# Substitutions in a nanobody against a PadR domain protein

The target is Transcription regulator PadR N-terminal domain-containing protein, from the Terrabacteria group.

Target sequence: MARTMSEPTYFILAALLDGPSHGYGVIKLAEQESGGRVRLAVGTLYGALDRLAGAGLVELDREETVQGRPRRYYRITPAGREAVTAEAERMRQAARAVTRRISPRTAQA

Starting nanobody, numbered sequentially rather than by an antibody scheme: QLQLVESGGGLVQAGGSMRLSCAASRNVGSDIMGWHRQAPGKQRELVAKIFYGHTTYADSVKGRFTISRDNTKNTVYLQMNSLKVEDTAVYYCAASDIEGRKTYWGQGTQVTVSS

The two are predicted to dock like this:
């Protein structure tokens, strides 16, 4: 069986498609776009970002200091874009397997 | 489940080249694929890994070894050039996910570099 990307990983990568973002921005967008299913604690997010950076899917874009605290911005890499795009297509195909079967039962008038 | 089968190992003279192959029992395009090696009496170490277009190499093999893959054949390769006696080891293919939950290993293939 092909291995699937986890839902949190999918939405973390998706949150970075429009440009670099910091951790709070990723958390907010992941929750919004998952319909509330992906709710990331800060520590969980940075653990995931470290793993994704090790896999080459994201990288540090810049780091700045805001009120004495570091703020890290991450960006998605070309490999990351390829990974999330492939997962989106896989999910589209999986969804079609269901919707095509449901459609014949609802086509009668 | 995923089965990994390495091939291509054997005896080679120092300075020579060798290519290892790892055949996977399913599509592994979404897995982190890698090669590790274990010399006698030493710990298993990462040699190279590949995920989509991203590759990583151990410092000891940079410039000499190249990892690549052919997803149409579910196969990962390790091209080893300018081989040294210290490259002698059992080489293992590995597949893991980006979540770090599970790693699959092959049986290993022996590479012996003679001086």
């Amino acid at each position: 069986m092909a291995r699937t990307m986890s839902e949190p990983t999918y939405f973390i990568l998706a949150a970075l498609l429009d440009g670099p973002s910091h951790g709070y921005g990723v958390i907010k967008l992941a929750e919004q776009e998952s319909g509330g299913r992906v709710r990331l604690a800060v520590g969980t997010l940075y653990g995931a970002l470290d793993r994704l950076a090790g896999a080459g899917l994201v990288e540090l874009d810049r780091e700045e200091t805001v009120q004495g605290r570091p703020r890290r911005y991450y960006r998605i890499t070309p490999a990351g874009r390829e990974a999330v795009t492939a997962e989106a297509e896989r999910m589209r195909q999986a969804a079609r397997a269901v919707t095509r079967r449901i459609s014949p039962r609802t086509a009668q008038a | 489940q995923l089965q990994l089968v390495e091939s291509g190992g054997g005896l080679v003279q120092a300075g020579g080249s060798m290519r290892l192959s790892c055949a996977a029992s399913r599509n592994v395009g979404s897995d982190i694929m890698g090669w590790h090696r274990q010399a006698p009496g030493k710990q298993r170490e990462l040699v190279a890994k590949i995920f989509y277009g991203h590759t990583t190499y151990a410092d000891s093999v940079k410039g000499r070894f190249t990892i690549s893959r052919d997803n149409t054949k579910n196969t990962v390769y390790l091209q080893m050039n300018s081989l040294k006696v210290e490259d002698t080891a059992v080489y293992y293919c590995a597949a893991s996910d980006i979540e770090g939950r599970k790693t699959y290993w092959g049986q290993g293939t022996q590479v012996t570099v003679s001086s």

All structures and binding outcomes here are computed predictions, and none has been measured.

## Mutant 1

Q: How do the binder substitutions Y52W and G53M, both in CDR2, compare with the starting design?

A: The mutant is a poorer predicted binder, so the start remains the reference. Binder Y52 rests against A79, E82 and A83 on a target helix, while G53 only grazes that helix. With both enlarged, the nanobody cannot be placed reliably, possibly because of crowding.

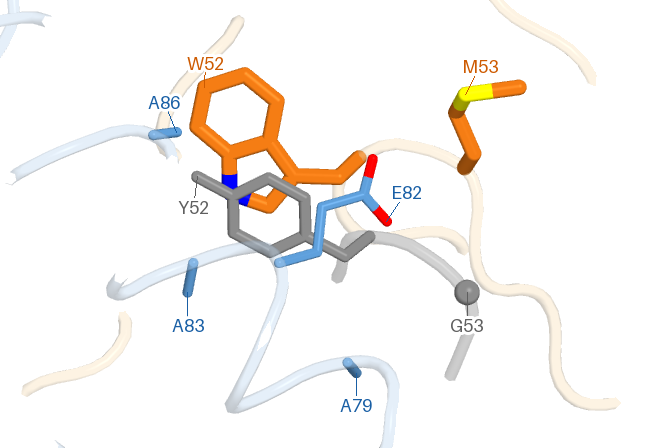
Y52W and G53M beside target A79, E82, A83 and A86, with old side chains gray, new ones orange and target residues blue. These views use one predicted model apiece and draw its polar contacts as dashes; some don't hold up in repeat predictions, and the text doesn't count them.

## Mutant 2

Q: What follows from G53S in CDR2 and I98F in CDR3?

A: This mutant is predicted to bind far more tightly and becomes the reference, carrying both substitutions forward. Binder S53 adds a small polar side chain, hydrogen bonding to target E82 and the backbone of A79, and its own backbone also bonds to E82. Where binder I98 met target L57, the broader F98 ring lies against R51, L52 and A55 on a target helix.

Elsewhere, binder F51 gains contact with target A55, and binder K49 loses its hydrogen bond to the target G54 backbone. Both substitutions plausibly help, but their contributions cannot be separated.

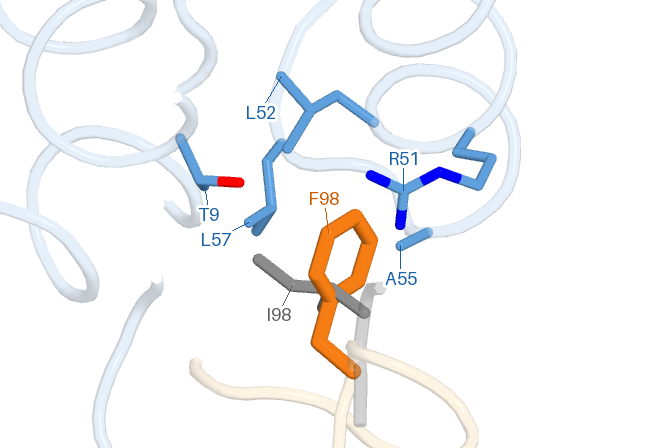
I98F with target T9, R51, L52, A55 and L57.

## Mutant 3

Q: How does the binder fare with H54F in CDR2 and E99W in CDR3?

A: The pair is predicted to be severely damaging. In the reference, binder H54 touches target A55 and G56, and binder E99 hydrogen bonds to S6 in a target loop. The mutant has no dependable binding geometry, perhaps because larger, greasier rings suit one or both sites poorly.

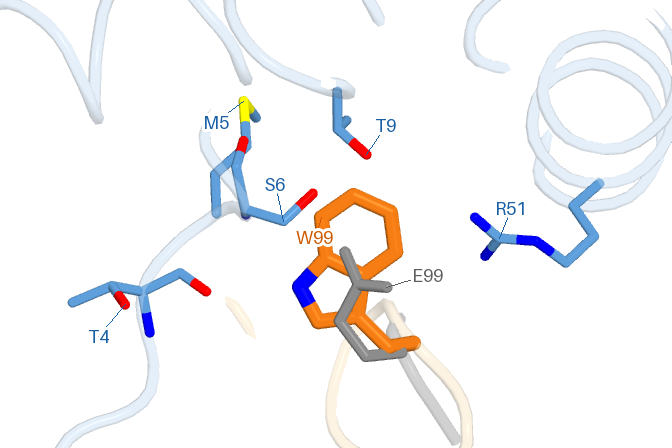
E99W, laid onto the reference pose, with target T4, M5, S6, T9 and R51.

## Mutant 4

Q: What is the effect of K49Y and S53W, both in CDR2?

A: They are predicted to weaken binding greatly. Binder K49 only brushes target G54, whereas binder S53 bonds to target A79 and E82. Tryptophan removes the serine hydroxyl and adds bulk beside the helix, which may explain why no convincing complex emerges.

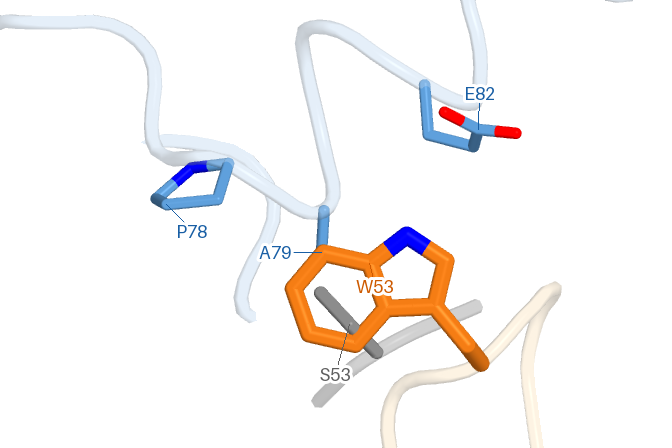
S53W beside target P78, A79 and E82.

## Mutant 5

Q: What happens with S96T and E99D in CDR3?

A: The calculation strongly disfavors them. Binder S96 has no lasting target contact, and binder E99 bonds to target S6. Threonine adds a methyl group and aspartate shortens the acidic side chain. These changes are modest, yet the nanobody's placement becomes uncertain, and the contacts do not explain why.

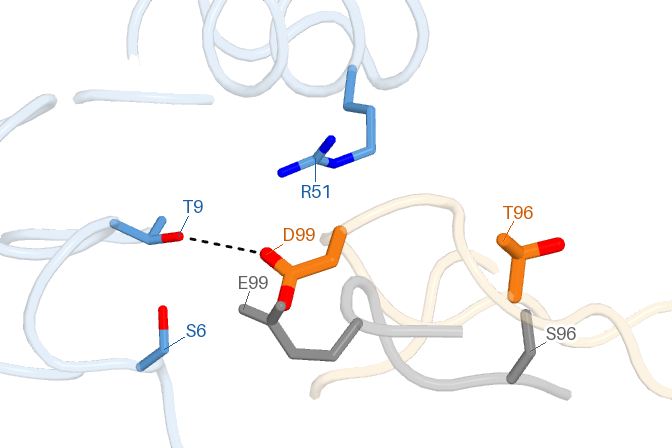
E99D and S96T with target S6, T9 and R51.

## Mutant 6

Q: How do Y52F and S53R in CDR2 compare with the reference?

A: They give a far poorer predicted binder. Y52F removes the hydroxyl from the ring that covers target A79, E82 and A83, while S53R replaces a compact hydrogen bonding residue with a long cation. Arginine could in principle pair with target E82, but no trustworthy model supports that.

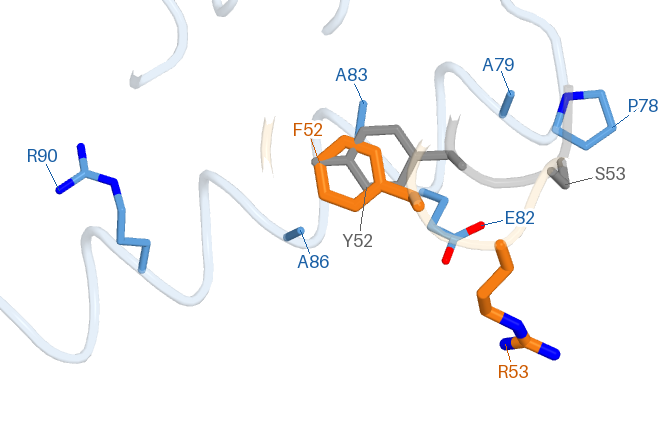
Y52F and S53R near target P78, A79, E82, A83 and A86.

## Mutant 7

Q: What comes of pairing S30R in CDR1 with E99K in CDR3?

A: The mutant is predicted to bind much more weakly. Binder S30 skims target R3, so arginine there could bring like charges together. Lysine, in turn, cannot accept a hydrogen bond from target S6 as binder E99 can. Either explanation is an inference, since the bound arrangement is unresolved.

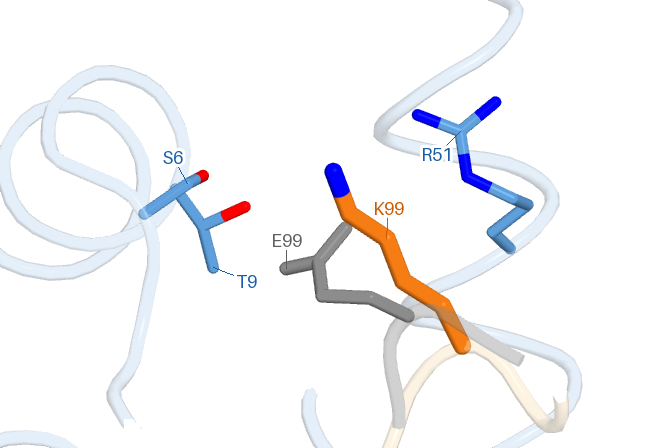
E99K with target S6, T9 and R51.

## Mutant 8

Q: What do F51D in CDR2 and Y104W in CDR3 do?

A: They are predicted to be highly damaging. Binder F51 sits against nonpolar target A55 and L57, while binder Y104 hardly reaches target M1. No reliable complex is found, and the cost of placing a charge on that hydrophobic patch is a likely contributor.

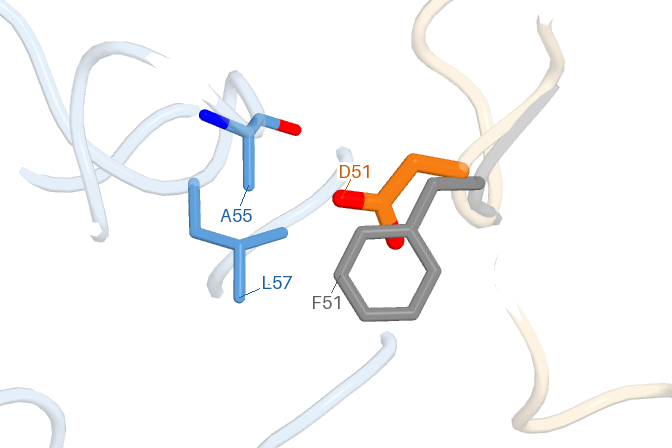
F51D, superimposed on the reference pose, with target A55 and L57.

## Mutant 9

Q: How does the design respond to F51H in CDR2 and E99S in CDR3?

A: It becomes a poorer predicted binder. Binder H51 keeps contact with target L57 but trades packing against A55 for a hydrogen bond to that residue's backbone. The short binder S99 loses the bond to target S6. The nanobody also shifts: its I32 meets target A55, and its F98 leaves target R51, L52 and A55 for M5. The new contacts apparently fail to offset the losses.

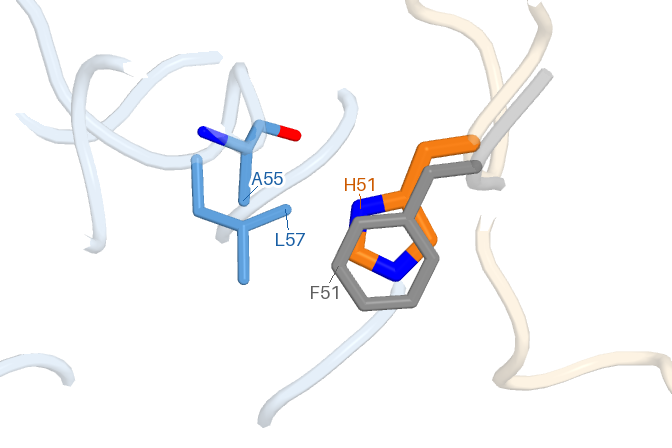
F51H beside target A55 and L57.

## Mutant 10

Q: What is the outcome of S53F in CDR2 with R101T in CDR3?

A: Predicted binding is far weaker. Binder R101 has only a glancing contact with target T4, but binder S53 hydrogen bonds to target A79 and E82. A phenyl ring cannot stand in for its hydroxyl, making S53F the likelier reason that the nanobody finds no clear position.

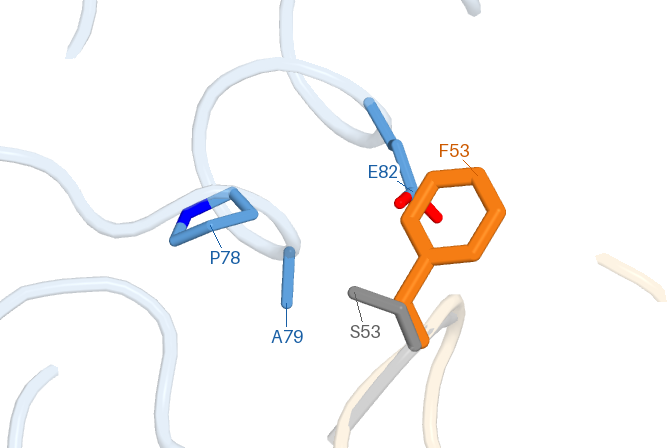
S53F, laid onto the reference pose, with target P78, A79 and E82.

## Mutant 11

Q: What happens when S30T in CDR1 accompanies F98I in CDR3?

A: The combination is heavily disfavored by the calculation. Binder T30 gains a hydrogen bond to the target R3 backbone, but binder I98 touches target M5 and L57 in place of R51, L52 and A55.

Binder F51 moves from target A55 to A83, binder I32 picks up target A55, and binder H54 reaches target P78. Binder Y52 and S53 both lose their hold on target A79. This suggests that the ring at 98 also helps seat CDR2.

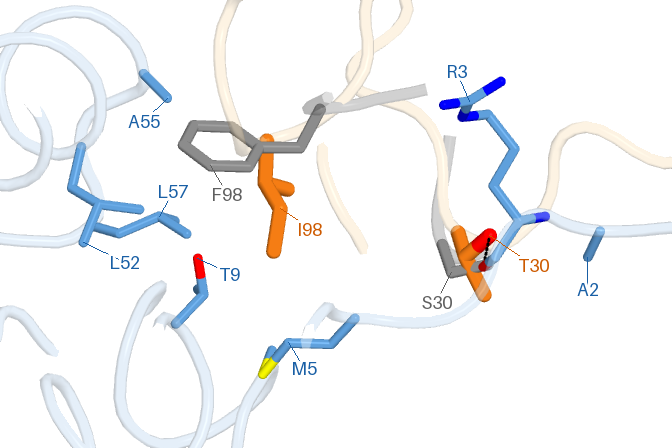
F98I and S30T with target R3, M5, L52, A55 and L57.

## Mutant 12

Q: How do S30D in CDR1 and F98P in CDR3 fare?

A: The mutant is a much poorer predicted binder. Binder D30 might attract nearby target R3, but proline removes the ring that covers target R51, L52 and A55 and restricts the CDR3 backbone. That may be why the modelling settles on no credible complex.

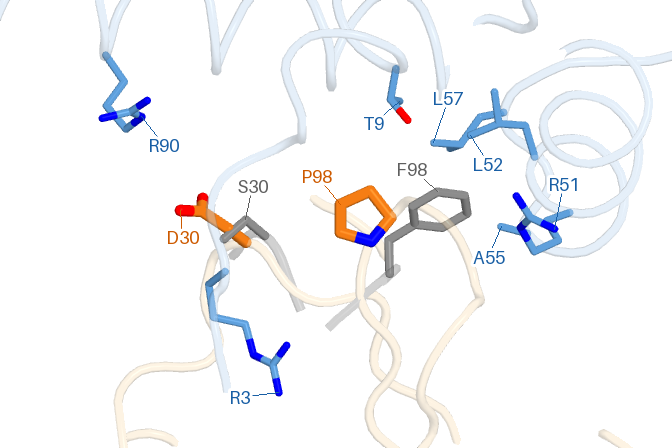
F98P and S30D with target R3, R51, L52, A55 and L57.

## Mutant 13

Q: What results from F98V and E99D, neighbors in CDR3?

A: They are predicted to weaken binding. Binder V98 contacts target M5 and L57 instead of R51, L52 and A55. Binder D99 is well engaged, hydrogen bonding to target S6 and T9 and, through its own backbone, to target R51. Aspartate can therefore fit here, at least in this setting.

Binder K49 regains its bond to target G54, but the rest of CDR2 rearranges as in mutant 11, giving up contacts with target A55 and A79 for A83 and P78. The extra hydrogen bonds seem not to repay the loss of the ring.

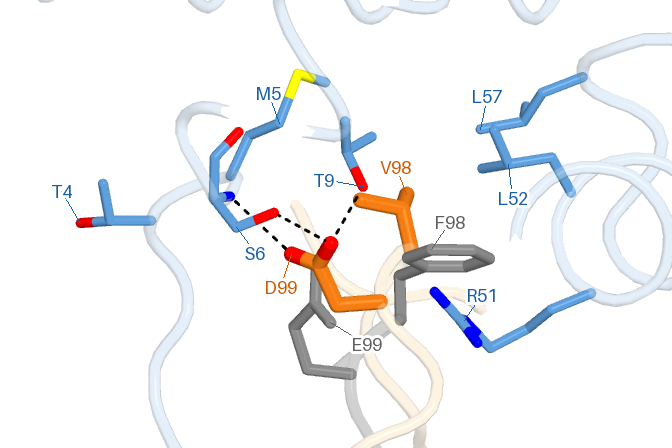
E99D and F98V with target M5, S6, T9, R51 and L57.

## Mutant 14

Q: What is the effect of Y52R in CDR2 and D97E in CDR3?

A: This pair is predicted to be very damaging. Binder D97 lies against target R3, and glutamate keeps its charge while adding length. Arginine replaces the binder Y52 ring over target A79, E82 and A83. The complex becomes ill defined, possibly because a flexible cation covers the alanines poorly.

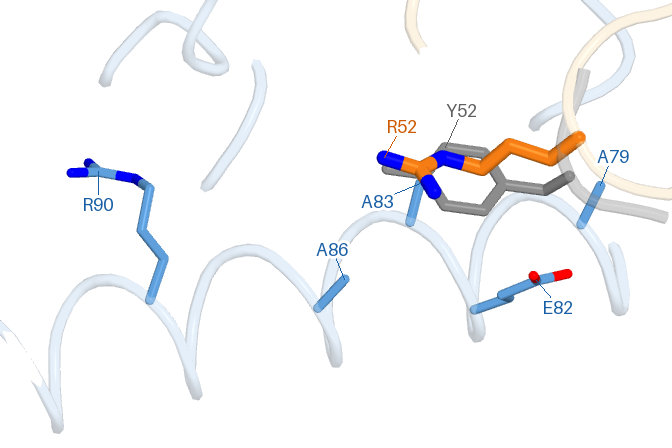
Y52R near target A79, E82, A83, A86 and R90.

## Mutant 15

Q: How does a mutant with Y52G in CDR2 and D97T in CDR3 compare?

A: It is predicted to bind far more weakly. Glycine leaves no side chain to meet target A79, E82 and A83, and threonine removes a negative charge beside target R3. Either loss could account for the lack of a dependable binding mode.

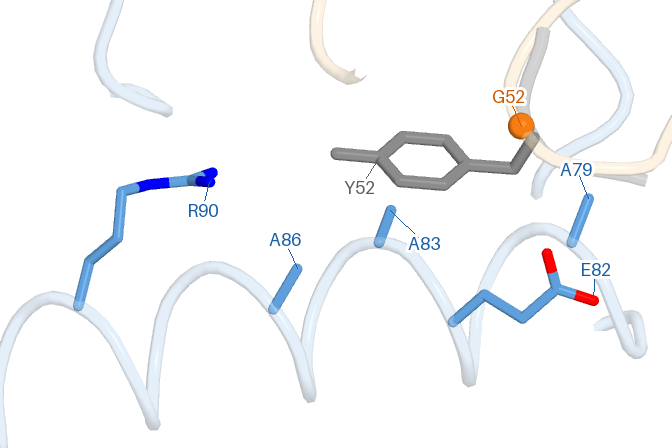
Y52G, overlaid on the reference pose, with target A79, E82, A83 and A86.

## Mutant 16

Q: What do Y52K and S53W in CDR2 do together?

A: They are strongly disfavored by the calculation. The reference presents a ring followed by a small polar residue to the target helix around A79 and E82. A cation followed by a bulky ring probably matches that surface poorly, and the nanobody cannot be located with confidence.

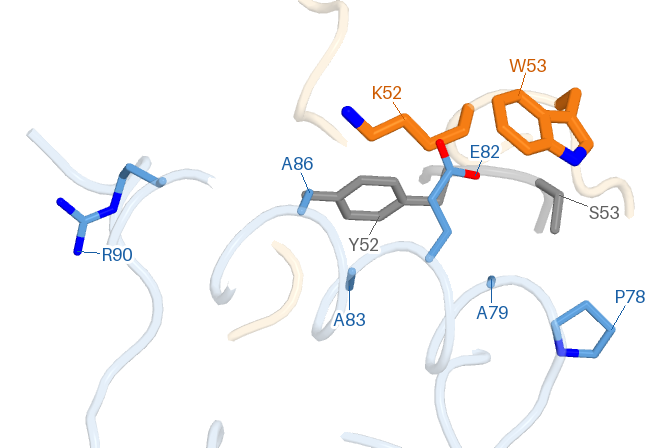
Y52K and S53W beside target P78, A79, E82, A83 and A86.

## Mutant 17

Q: What follows from Y52D and H54D in CDR2?

A: The result is a far poorer predicted binder. Aspartates replace the binder Y52 ring on target A79, E82 and A83 and the binder H54 ring on target A55 and G56. No firm arrangement emerges, perhaps through lost packing and repulsion between binder D52 and target E82.

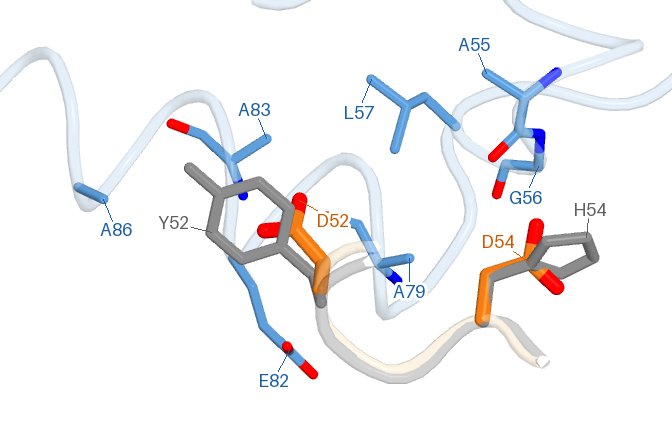
Y52D and H54D, laid onto the reference pose, with target A55, G56, A79, E82 and A83.

## Mutant 18

Q: How does the binder respond to S53R in CDR2 and S96E in CDR3?

A: The substitutions are predicted to weaken binding sharply. Binder S96 has no persistent target contact to lose, whereas binder S53 bonds to target A79 and E82. As in mutant 6, arginine at 53 accompanies an unreliable complex, which suggests a poor fit, though S96E may also disturb its loop.

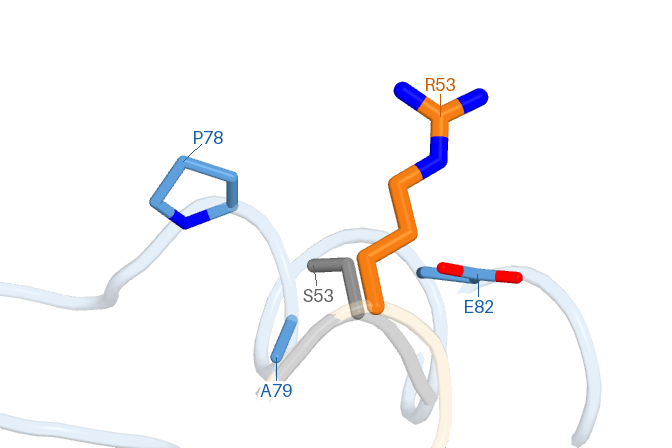
S53R with target P78, A79 and E82.

## Mutant 19

Q: What happens with D31Y in CDR1 and F51Y in CDR2?

A: The pair is predicted to be advantageous, and this mutant becomes the reference. Binder D31 only grazes target R3, and its replacement has no consistent target contact. Binder Y51 retains the ring's contacts with target A55 and L57 while adding a hydroxyl. These contacts do not explain the gain, and neither substitution can be credited alone.

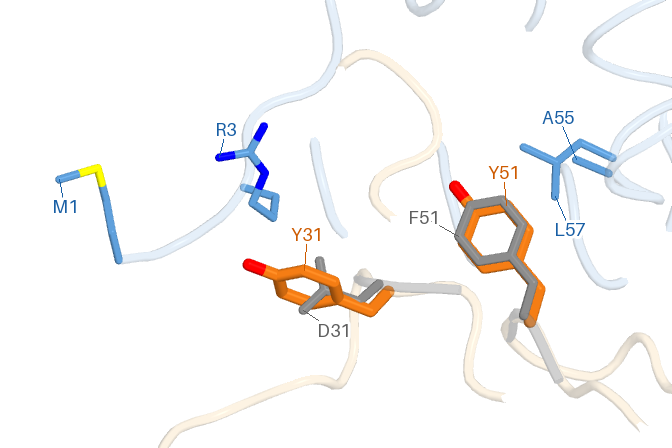
F51Y and D31Y with target M1, R3, A55 and L57.

## What this target wants from a binder

The best design overall is mutant 19, carrying D31Y, F51Y, G53S and I98F. It is a far better predicted binder than the start, and its interface is modelled with moderate confidence.

Final sequence: QLQLVESGGGLVQAGGSMRLSCAASRNVGSYIMGWHRQAPGKQRELVAKIYYSHTTYADSVKGRFTISRDNTKNTVYLQMNSLKVEDTAVYYCAASDFEGRKTYWGQGTQVTVSS

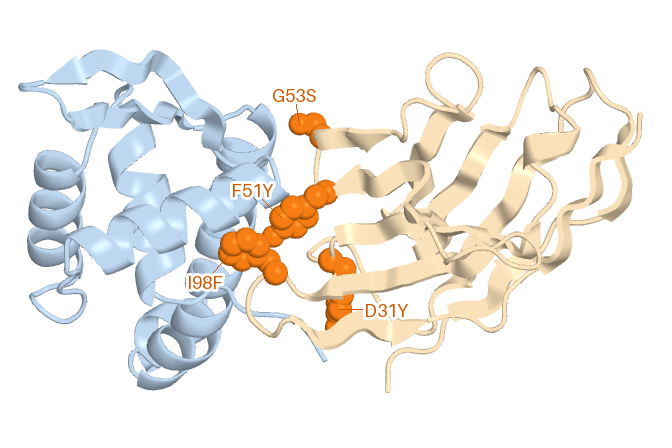
The final complex, with the target pale blue, the binder pale orange and side chains that differ from the start as orange spheres.

Because every mutant carries paired substitutions, preferences at single positions are inferences. The predictions favor aromatic rings on the target's helices and the adjoining loop: binder F98 against target T9, R51, L52 and A55, binder Y51 or F51 against target A55 and L57, and binder Y52 against target A79, E82, A83 and A86.

Beside those rings, they favor well-placed polar groups. The small binder S53 hydrogen bonds to target A79 and E82, and the acidic binder E99 bonds to target S6 and T9. Binder H54 on target G56 and binder R26 on target M1 complete the interface.

The predictions disfavor mutants with aliphatic residues or proline at binder position 98, bulky residues at 53, aspartate or histidine at 51, or any of the tested replacements for Y52, H54, D97 and E99. They also argue against trading aromatic packing for extra hydrogen bonds, or adding a positive charge at 52 or 53 simply because target E82 is near.